Editing a minibinder against head completion nuclease

The target is head completion nuclease, or possibly one domain of it: MTLPLPSNGKKFKQGIFKPKNLKKYVGQQPIRYLSAWELKFFRWADENPNVVEWASESVIIPYVSPLDHKVHRYYTDGVVAVREGDGVIRKYIIEIKPSAQTVLPVKGKKRMSTMVYETARYAQNQAKWEAARKYAAKHGYEFIILTEKELGV

The starting minibinder is: QKMTAEEKIEEKALKKRLKMLLNMILKAWKQIGTSKDEKRRARLWARISKLLKQAFKVQKKIEALQ

Computed backbone of the complex, before any changes:
Amino acid sequence: MTLPLPSNGKKFKQGIFKPKNLKKYVGQQPIRYLSAWELKFFRWADENPNVVEWASESVIIPYVSPLDHKVHRYYTDGVVAVREGDGVIRKYIIEIKPSAQTVLPVKGKKRMSTMVYETARYAQNQAKWEAARKYAAKHGYEFIILTEKELGV
Amino acid sequence: QKMTAEEKIEEKALKKRLKMLLNMILKAWKQIGTSKDEKRRARLWARISKLLKQAFKVQKKIEALQ
């Protein structure tokens, strides 16, 4: 059983990102963004002097999907290494997600079909993020979800 | 457009079951959040998967009546 595909909008902003500071980028090229939110994250990583390295889609994390009990691959949105105020370089695995998808769905006035879909999506995301937190702790990363609140959208 | 009396009774029962399944899924999810025992967490994930499969089947039955 697979997650039904959502219809989430009328168009996606997509393109090729060309960094001003290519030396900091350590991932695959060309660098593709699939949303305006990704583009905003890429610009931040590229332009922030405290970001010493970053990559898009470079960390792949296996997880067991609650939808079919099979191992799937989760491609994270990014990785950044940041020099922080104490002089220590810290590494982060990044997921970009609307804040509404990070909390339990609320029934309210939703159709039952919408509620089933959102519950399945929530469960799948939580399985992915649980695996990501374990992977991050094991490999010297912190796992962080960036929402519209962090990105300013 | 108009369902029979029998179909309306069946639809109501299916909707009640779907609501129950969704509540059970969310309860199991909450229990995962408070558990550090990996065997218990695995059982709870398996339970969520089974309940989701049932919820999709019930939803399909409801859609077939409408």
């Amino acid at each position: 059983m697979t997650l039904p595909l959502p219809s989430n909008g009328k168009k996606f902003k997509q393109g090729i990102f060309k960094p001003k500071n290519l030396k900091k980028y350590v991932g695959q090229q060309p660098i593709r963004y699939l949303s305006a939110w990704e583009l905003k994250f890429f610009r931040w990583a590229d332009e922030n002097p405290n970001v010493v390295e970053w990559a898009s889609e470079s960390v792949i994390i296996p997880y067991v999907s609650p939808l079919d009990h099979k191992v799937h691959r989760y491609y994270t949105d990014g990785v950044v290494a940041v020099r922080e105020g104490d002089g220590v370089i810290r590494k982060y695995i990044i997921e970009i997600k609307p804040s509404a998808q990070t909390v339990l769905p609320v029934k309210g006035k939703k159709r039952m079909s919408t509620m089933v879909y959102e519950t399945a999506r929530y469960a799948q995301n939580q399985a992915k993020w649980e695996a990501a937190r374990k992977y991050a702790a094991k490999h010297g990363y912190e796992f962080i979800i960036l929402t519209e609140k962090e990105l300013g959208v | 457009q108009k369902m029979t009396a029998e179909e309306k009774i069946e639809e109501k029962a299916l909707k009640k079951r779907l609501k129950m399944l969704l509540n059970m899924i969310l309860k199991a999810w909450k229990q995962i959040g408070t558990s550090k025992d990996e065997k218990r967490r695995a059982r709870l994930w398996a339970r969520i998967s089974k309940l989701l499969k049932q919820a999709f089947k019930v939803q399909k039955k409801i859609e077939a009546l409408q």

Every structure and outcome here is a computed prediction, and none has been confirmed by experiment.

We begin by changing the binder's lysine 36 to serine. This design's predicted binding roughly parallels that of the start. The residue lies in the loop between the binder's two helices, and neither version can be placed on the target with confidence, so we have no contacts to compare. We keep the starting sequence.

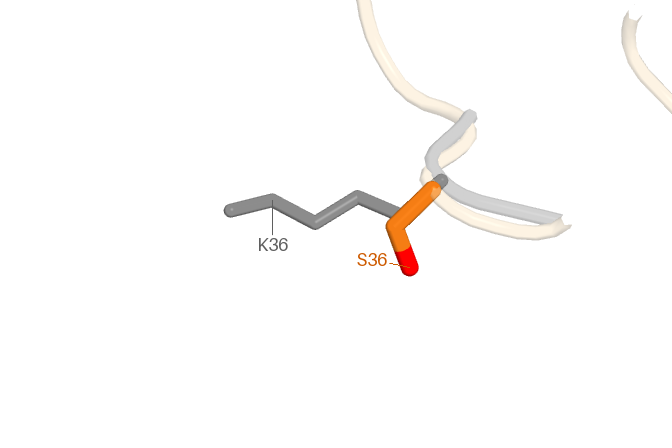
Lysine 36 to serine, with the old side chain gray and the new one orange; target residues would be blue, but none is near enough to draw. Here and below, any dashes link polar atoms that lie close in one sampled model; some don't hold up in repeat predictions, and the text doesn't count them.

Next come leucine 22 to tyrosine in the first helix, with glutamate 38 to aspartate and arginine 41 to glutamine in the second. The predicted verdict is that they destabilize binding. Together they enlarge a hydrophobic side chain, shorten an acid and remove a positive charge, but the binder's placement remains uncertain, so we cannot say which matters. The start stays the best design so far.

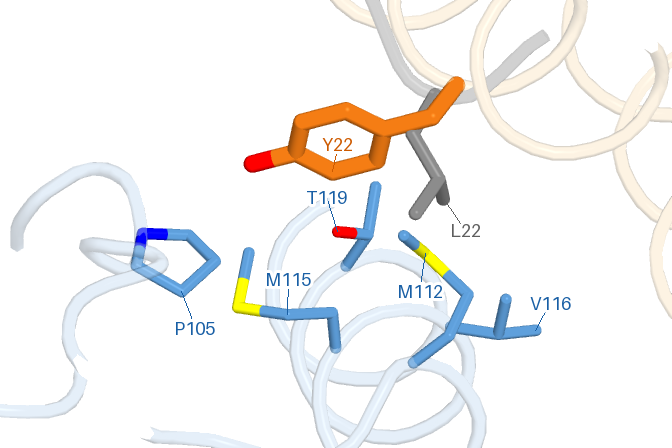
Leucine 22 to tyrosine, with the target's Pro105, Met112, Met115, Val116 and Thr119.

Now isoleucine 32 to leucine, late in the first helix: a far better binder, by prediction. The complex takes on a defined arrangement, yet Leu32 has no consistent contact with the target, so its contacts do not explain the gain. Leucine branches farther from the backbone and generally suits a helix better, so the effect may come through the binder's own shape. We carry this edit forward.

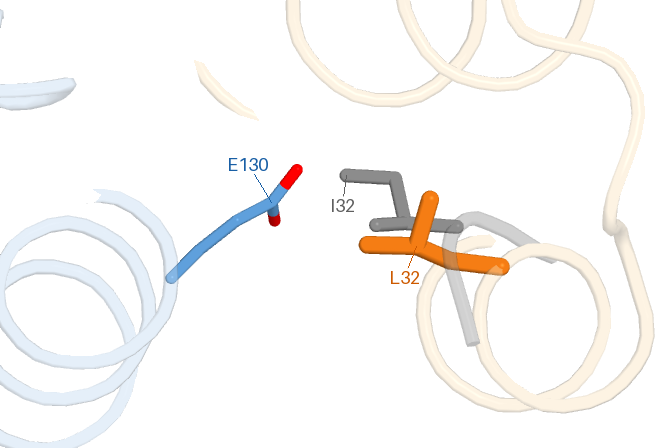
Isoleucine 32 to leucine, with the target's Glu130.

Lysine 19 to asparagine, compared with the best design so far, produces about equivalent predicted binding. In the first helix, the lysine only grazes the target's Met112, while the asparagine forms a hydrogen bond with the target's Lys107. An exposed hydrogen bond competes with water, which may be why it earns so little. We set the edit aside.

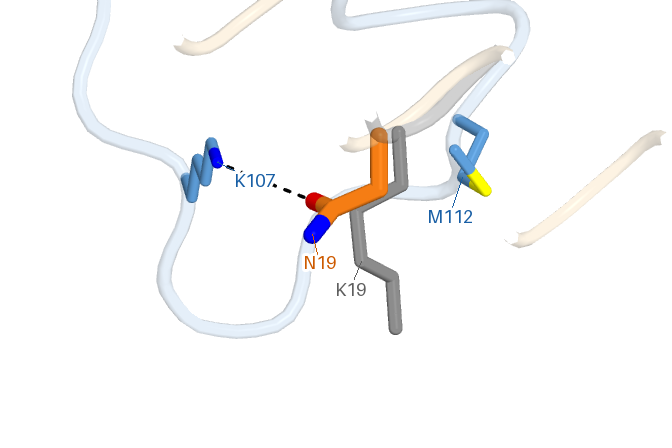
Lysine 19 to asparagine, with the target's Lys107 and Met112.

With glutamate 38 to tyrosine, arginine 41 to alanine and leucine 52 to valine, the binder is predicted to bind far less strongly. All three sit in the second helix. Beforehand, Glu38 brushes the target's Lys134, Arg41 forms a salt bridge with its Glu130, and Leu52 rests on its Thr119 and Ala120. Afterward, the binder has no reliable placement. Losing a charge pair while shortening a hydrophobic contact could do this, but we cannot divide the blame, and we keep none of these edits.

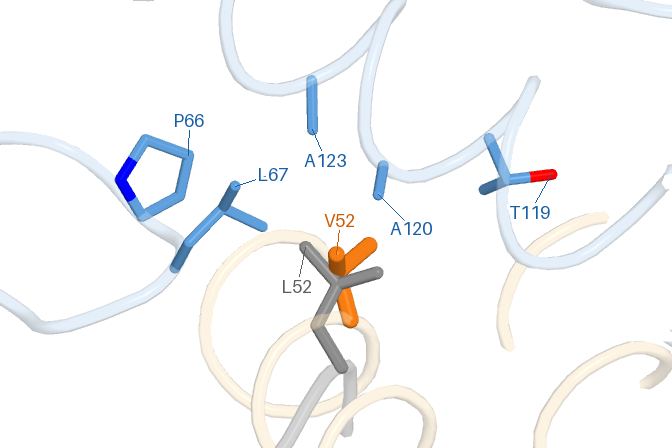
Leucine 52 to valine, with the target's Pro66, Leu67, Thr119, Ala120 and Ala123.

The next design combines lysine 19 to asparagine, asparagine 23 to aspartate and glutamine 59 to asparagine. Its predicted binding outperforms the best design so far. Asn19 hydrogen bonds to the target's Lys107 and lies against Met112. Position 23, previously without a lasting contact, now offers that same lysine a salt bridge. In the second helix, Asn59 keeps the glutamine's contact with the target's Ser113 and adds Val116, while the binder's Lys15 settles against Met112. Asn19 alone made little difference, so the gain presumably needs one or both of the other edits. All three go forward.

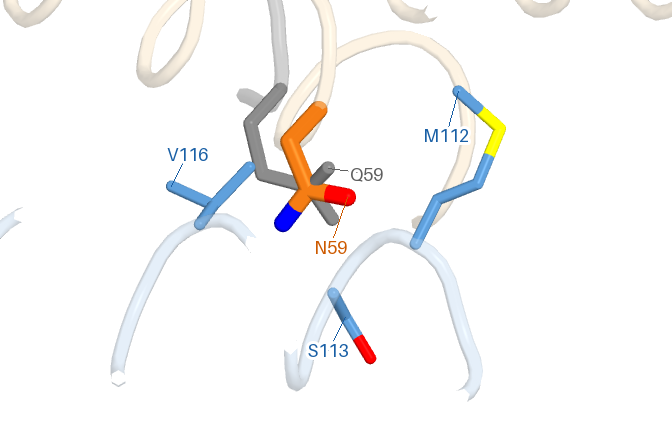
Glutamine 59 to asparagine, with the target's Met112, Ser113 and Val116.

We return to lysine 36 to serine on this new background. The predicted verdict is neutral for binding. Neither side chain engages the target in any regular way, which fits a loop position outside the interface. Lys36 stays.

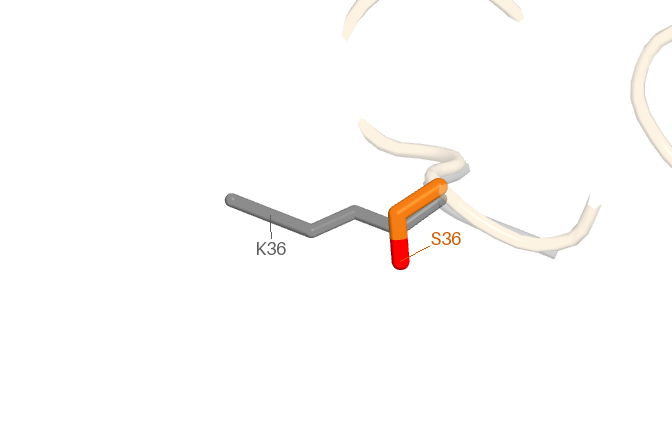
Lysine 36 to serine, with no target residue near enough to draw.

Lysine 16 to isoleucine, in the first helix: a worse binder, as modelled. Neither residue holds a contact with the target, so the interface offers no explanation. Perhaps a hydrophobic, beta-branched residue suits this stretch of helix less well than lysine does. We keep Lys16.

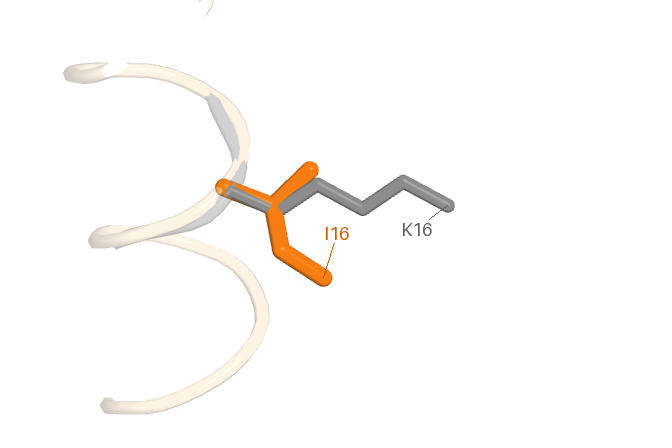
Lysine 16 to isoleucine, with no target residue close enough to show.

Isoleucine 25 to lysine, also in the first helix, produces much looser predicted binding than the best design so far. The isoleucine sits against the target's Thr119. The lysine hydrogen bonds to that threonine instead, and the binder's Leu52 loses touch with it. The likely trouble is a long, charged side chain among hydrophobic neighbors, where a hydrogen bond cannot repay the cost of shedding water. Ile25 stays.

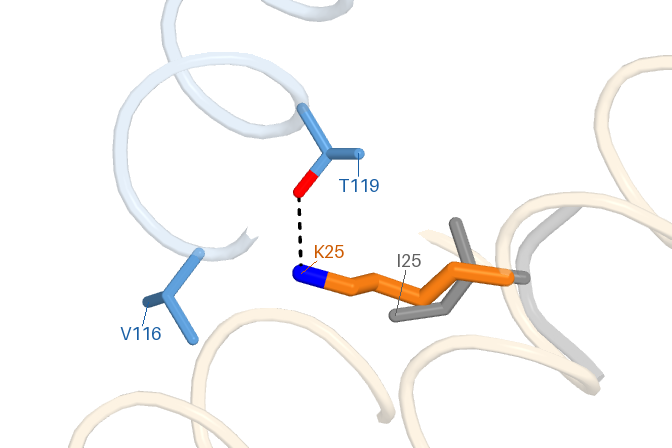
Isoleucine 25 to lysine, with the target's Val116 and Thr119.

With tryptophan 29 changed to leucine, the binder is expected to bind far more strongly. From the first helix, the tryptophan touches the target's Leu104, Tyr122, Ala123 and Gln126, and the leucine keeps all but Gln126. Now look at the second helix: Leu52 trades the target's Thr119 for Pro66, and Phe56 gains the target's Leu67. We can infer that the smaller hydrophobic side chain lets both helices seat more snugly. This becomes the best design so far.

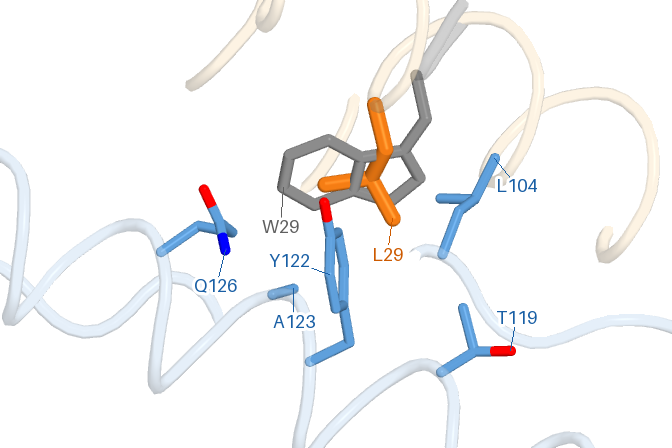
Tryptophan 29 to leucine, with the target's Leu104, Thr119, Tyr122, Ala123 and Gln126.

Next we take lysine 15 to phenylalanine, glutamate 38 to tyrosine and tryptophan 45 to methionine. In predicted binding, this design underperforms the best design so far. Phe15 meets the target's Met112, as the lysine does. Tyr38 gives up a salt bridge with the target's Lys134, though it also removes a negative charge near Glu130. In the second helix, Trp45 spans the target's Pro66, Ala123, Gln126, Ala127 and Glu130 and hydrogen bonds to that glutamate; methionine retains only Pro66 and Ala127.

Elsewhere, the binder's Ser49 gains the target's His69 and Leu22 gains Met112, while Leu52 loses Pro66 and Asn59 loses Val116. Removing the broad tryptophan ring is a plausible cause, though it is not tested alone. We drop these edits.

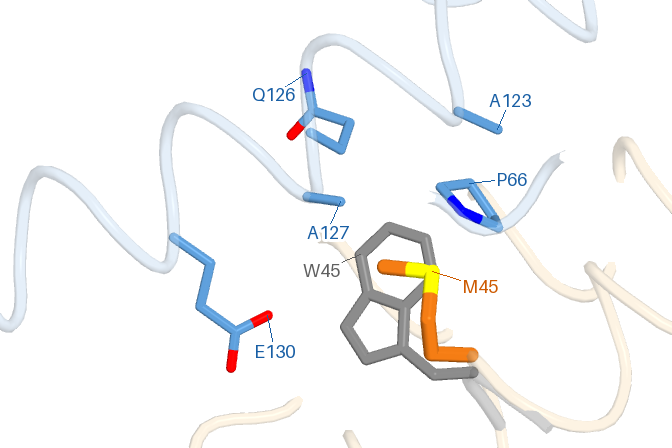
Tryptophan 45 to methionine, with the target's Pro66, Ala123, Gln126, Ala127 and Glu130.

Now we change leucine 18 to tyrosine, leucine 22 to phenylalanine and leucine 29 to phenylalanine. The predicted verdict is strongly destabilizing for binding. Along the first helix, Tyr18 adds the target's Met115 to Met112 and Val116. Phe22 keeps Met115 but swaps Val116 for Lys107, and Phe29 swaps Leu104 for Gln126. Despite some new contacts elsewhere, the binder's Asn19 loses its hydrogen bond to Lys107, Trp45 loses Ala123 and Leu52 loses Ala120. Together, the rings probably crowd this face and shift the binder. The leucines stay.

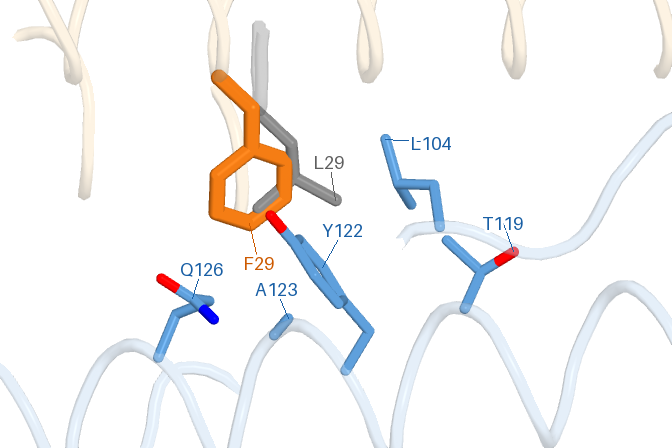
Leucine 29 to phenylalanine, with the target's Leu104, Thr119, Tyr122, Ala123 and Gln126.

Arginine 41 to methionine: essentially no change in predicted binding. The salt bridge to the target's Glu130 gives way to a simple contact with the same residue. That suggests the charge pair contributes little, or that methionine's contact makes up for it. We keep Arg41.

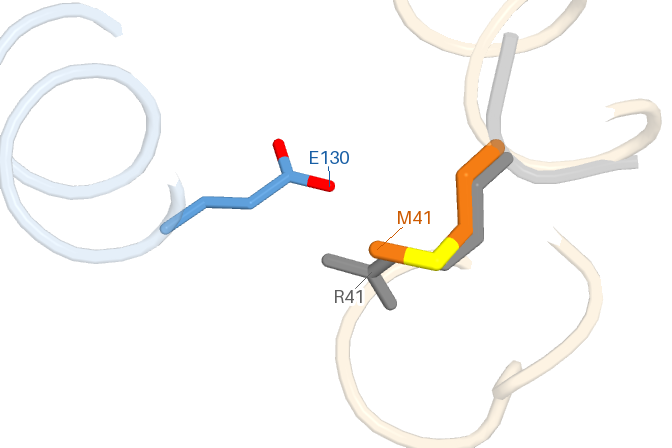
Arginine 41 to methionine, with the target's Glu130.

Leucine 29 to methionine, tryptophan 45 to tyrosine and phenylalanine 56 to leucine together produce far looser predicted binding than the best design so far. Met29 keeps the leucine's partners and adds the target's Thr119. Tyr45 hydrogen bonds to the target's Glu130 and the backbone of Gln126, but no longer reaches Pro66 or Ala123. Phe56 covers the target's Met1, Leu67, Val116 and Ala120, whereas Leu56 touches only Met1. The first helix picks up some contact, but the second seems to lose too much hydrophobic coverage. No single edit can be blamed, and none is kept.

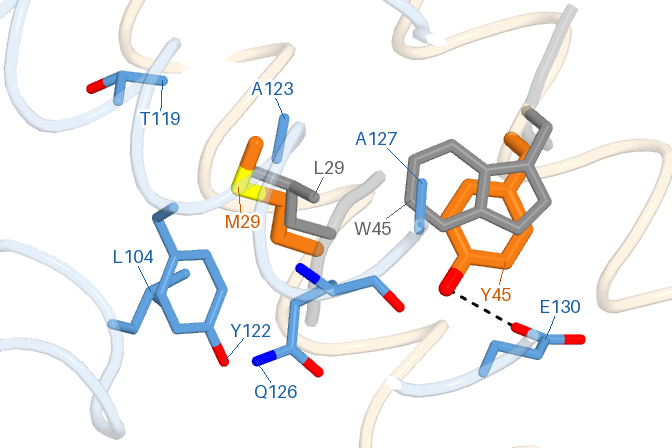
Tryptophan 45 to tyrosine and leucine 29 to methionine, with the target's Leu104, Thr119, Tyr122, Ala123, Gln126, Ala127 and Glu130.

With aspartate 23 changed back to asparagine, the binder's predicted strength is about unchanged. The salt bridge with the target's Lys107 becomes a hydrogen bond. A neutral polar partner apparently serves as well here, so we should not credit the earlier three-edit gain to this charge alone. Asp23 remains.

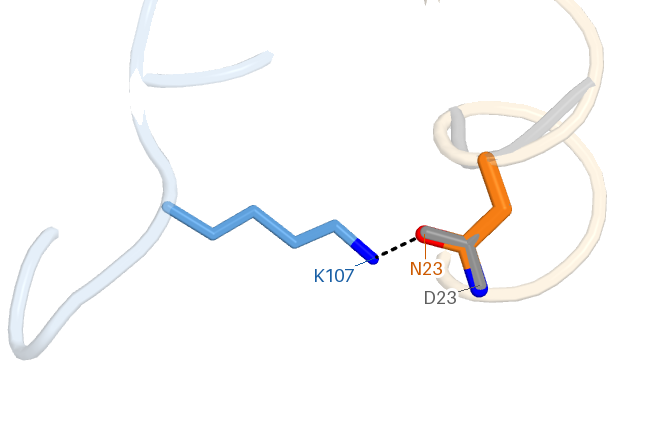
Aspartate 23 to asparagine, with the target's Lys107.

We change arginine 41 to leucine, and predicted binding closely parallels the best design so far. The leucine only skims the target's Glu130, so the salt bridge is gone, but the binder's Glu38 also no longer sits close to that like charge. The effects may offset each other, though the methionine result already suggests the bridge is dispensable. Arg41 stays.

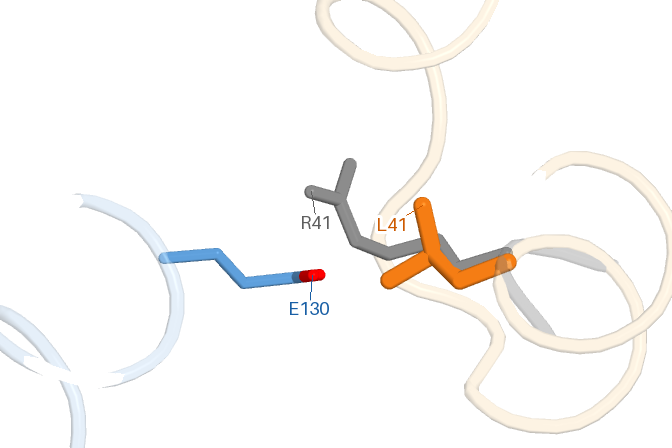
Arginine 41 to leucine, with the target's Glu130.

Now lysine 30 to isoleucine, in the first helix. The predicted verdict is roughly neutral for binding. A glancing touch on the target's Leu104 becomes a fuller hydrophobic contact, and the binder's Leu26 gains the target's Met115. The chemistry matches, yet the added contacts bring no clear benefit, and we keep Lys30.

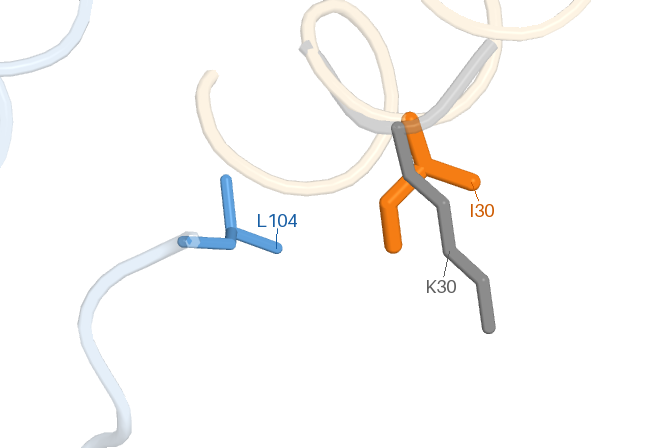
Lysine 30 to isoleucine, with the target's Leu104.

Isoleucine 25 to serine: little or no change in predicted binding. Serine hardly reaches the target's Thr119, but the binder's Leu52 takes up contact there, while Leu52 loses Pro66 and Phe56 loses Leu67. Since a small polar residue is tolerated, lysine's earlier penalty probably came from its charge or length more than from losing isoleucine. We retain Ile25.

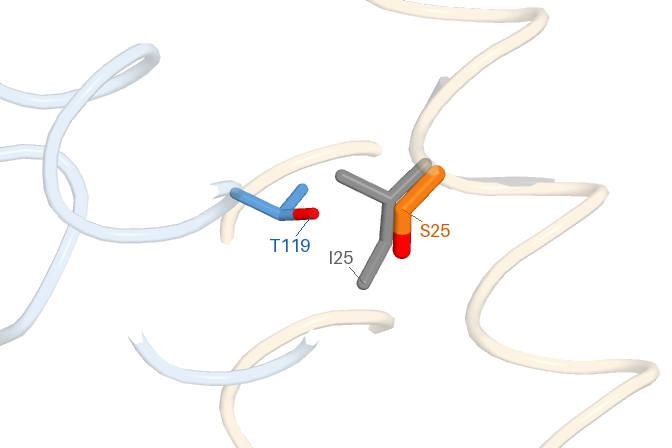
Isoleucine 25 to serine, with the target's Thr119.

The best design overall carries lysine 19 to asparagine, asparagine 23 to aspartate, tryptophan 29 to leucine, isoleucine 32 to leucine and glutamine 59 to asparagine. It is predicted to bind far better than the start, with a confidently modelled interface.

Its sequence is: QKMTAEEKIEEKALKKRLNMLLDMILKALKQLGTSKDEKRRARLWARISKLLKQAFKVNKKIEALQ

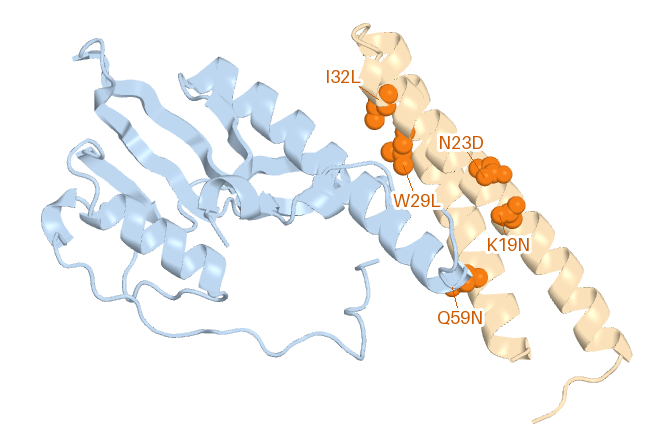
The whole final complex, with the target pale blue, the binder pale orange and the side chains that differ from the start as orange spheres.

So what does this target want? The predictions favor a row of leucines at binder positions 18, 22, 26 and 29, covering the target's Leu104 and its helical face from Met112 to Ala123. On the second helix, they favor large aromatics at 45 and 56 with leucine at 52, linking that face to the target's Pro66 and Leu67, helped by Ser49's hydrogen bond to the Pro66 backbone. Much of this evidence comes from combined edits; the clearest single-edit preferences are leucine at 29 and, without direct contact, at 32.

Around that core, the predictions favor short polar residues at 19 and 23 facing the target's Lys107, together with asparagine at 59 beside Ser113 and Val116. Positions 30, 36 and 41 tolerate the changes tried, and the salt bridges from 23 and 41 each appear optional. They disfavor lysine at 25, isoleucine at 16, aromatic bulk along the leucine row, and combinations that shrink the second helix's hydrophobic side chains.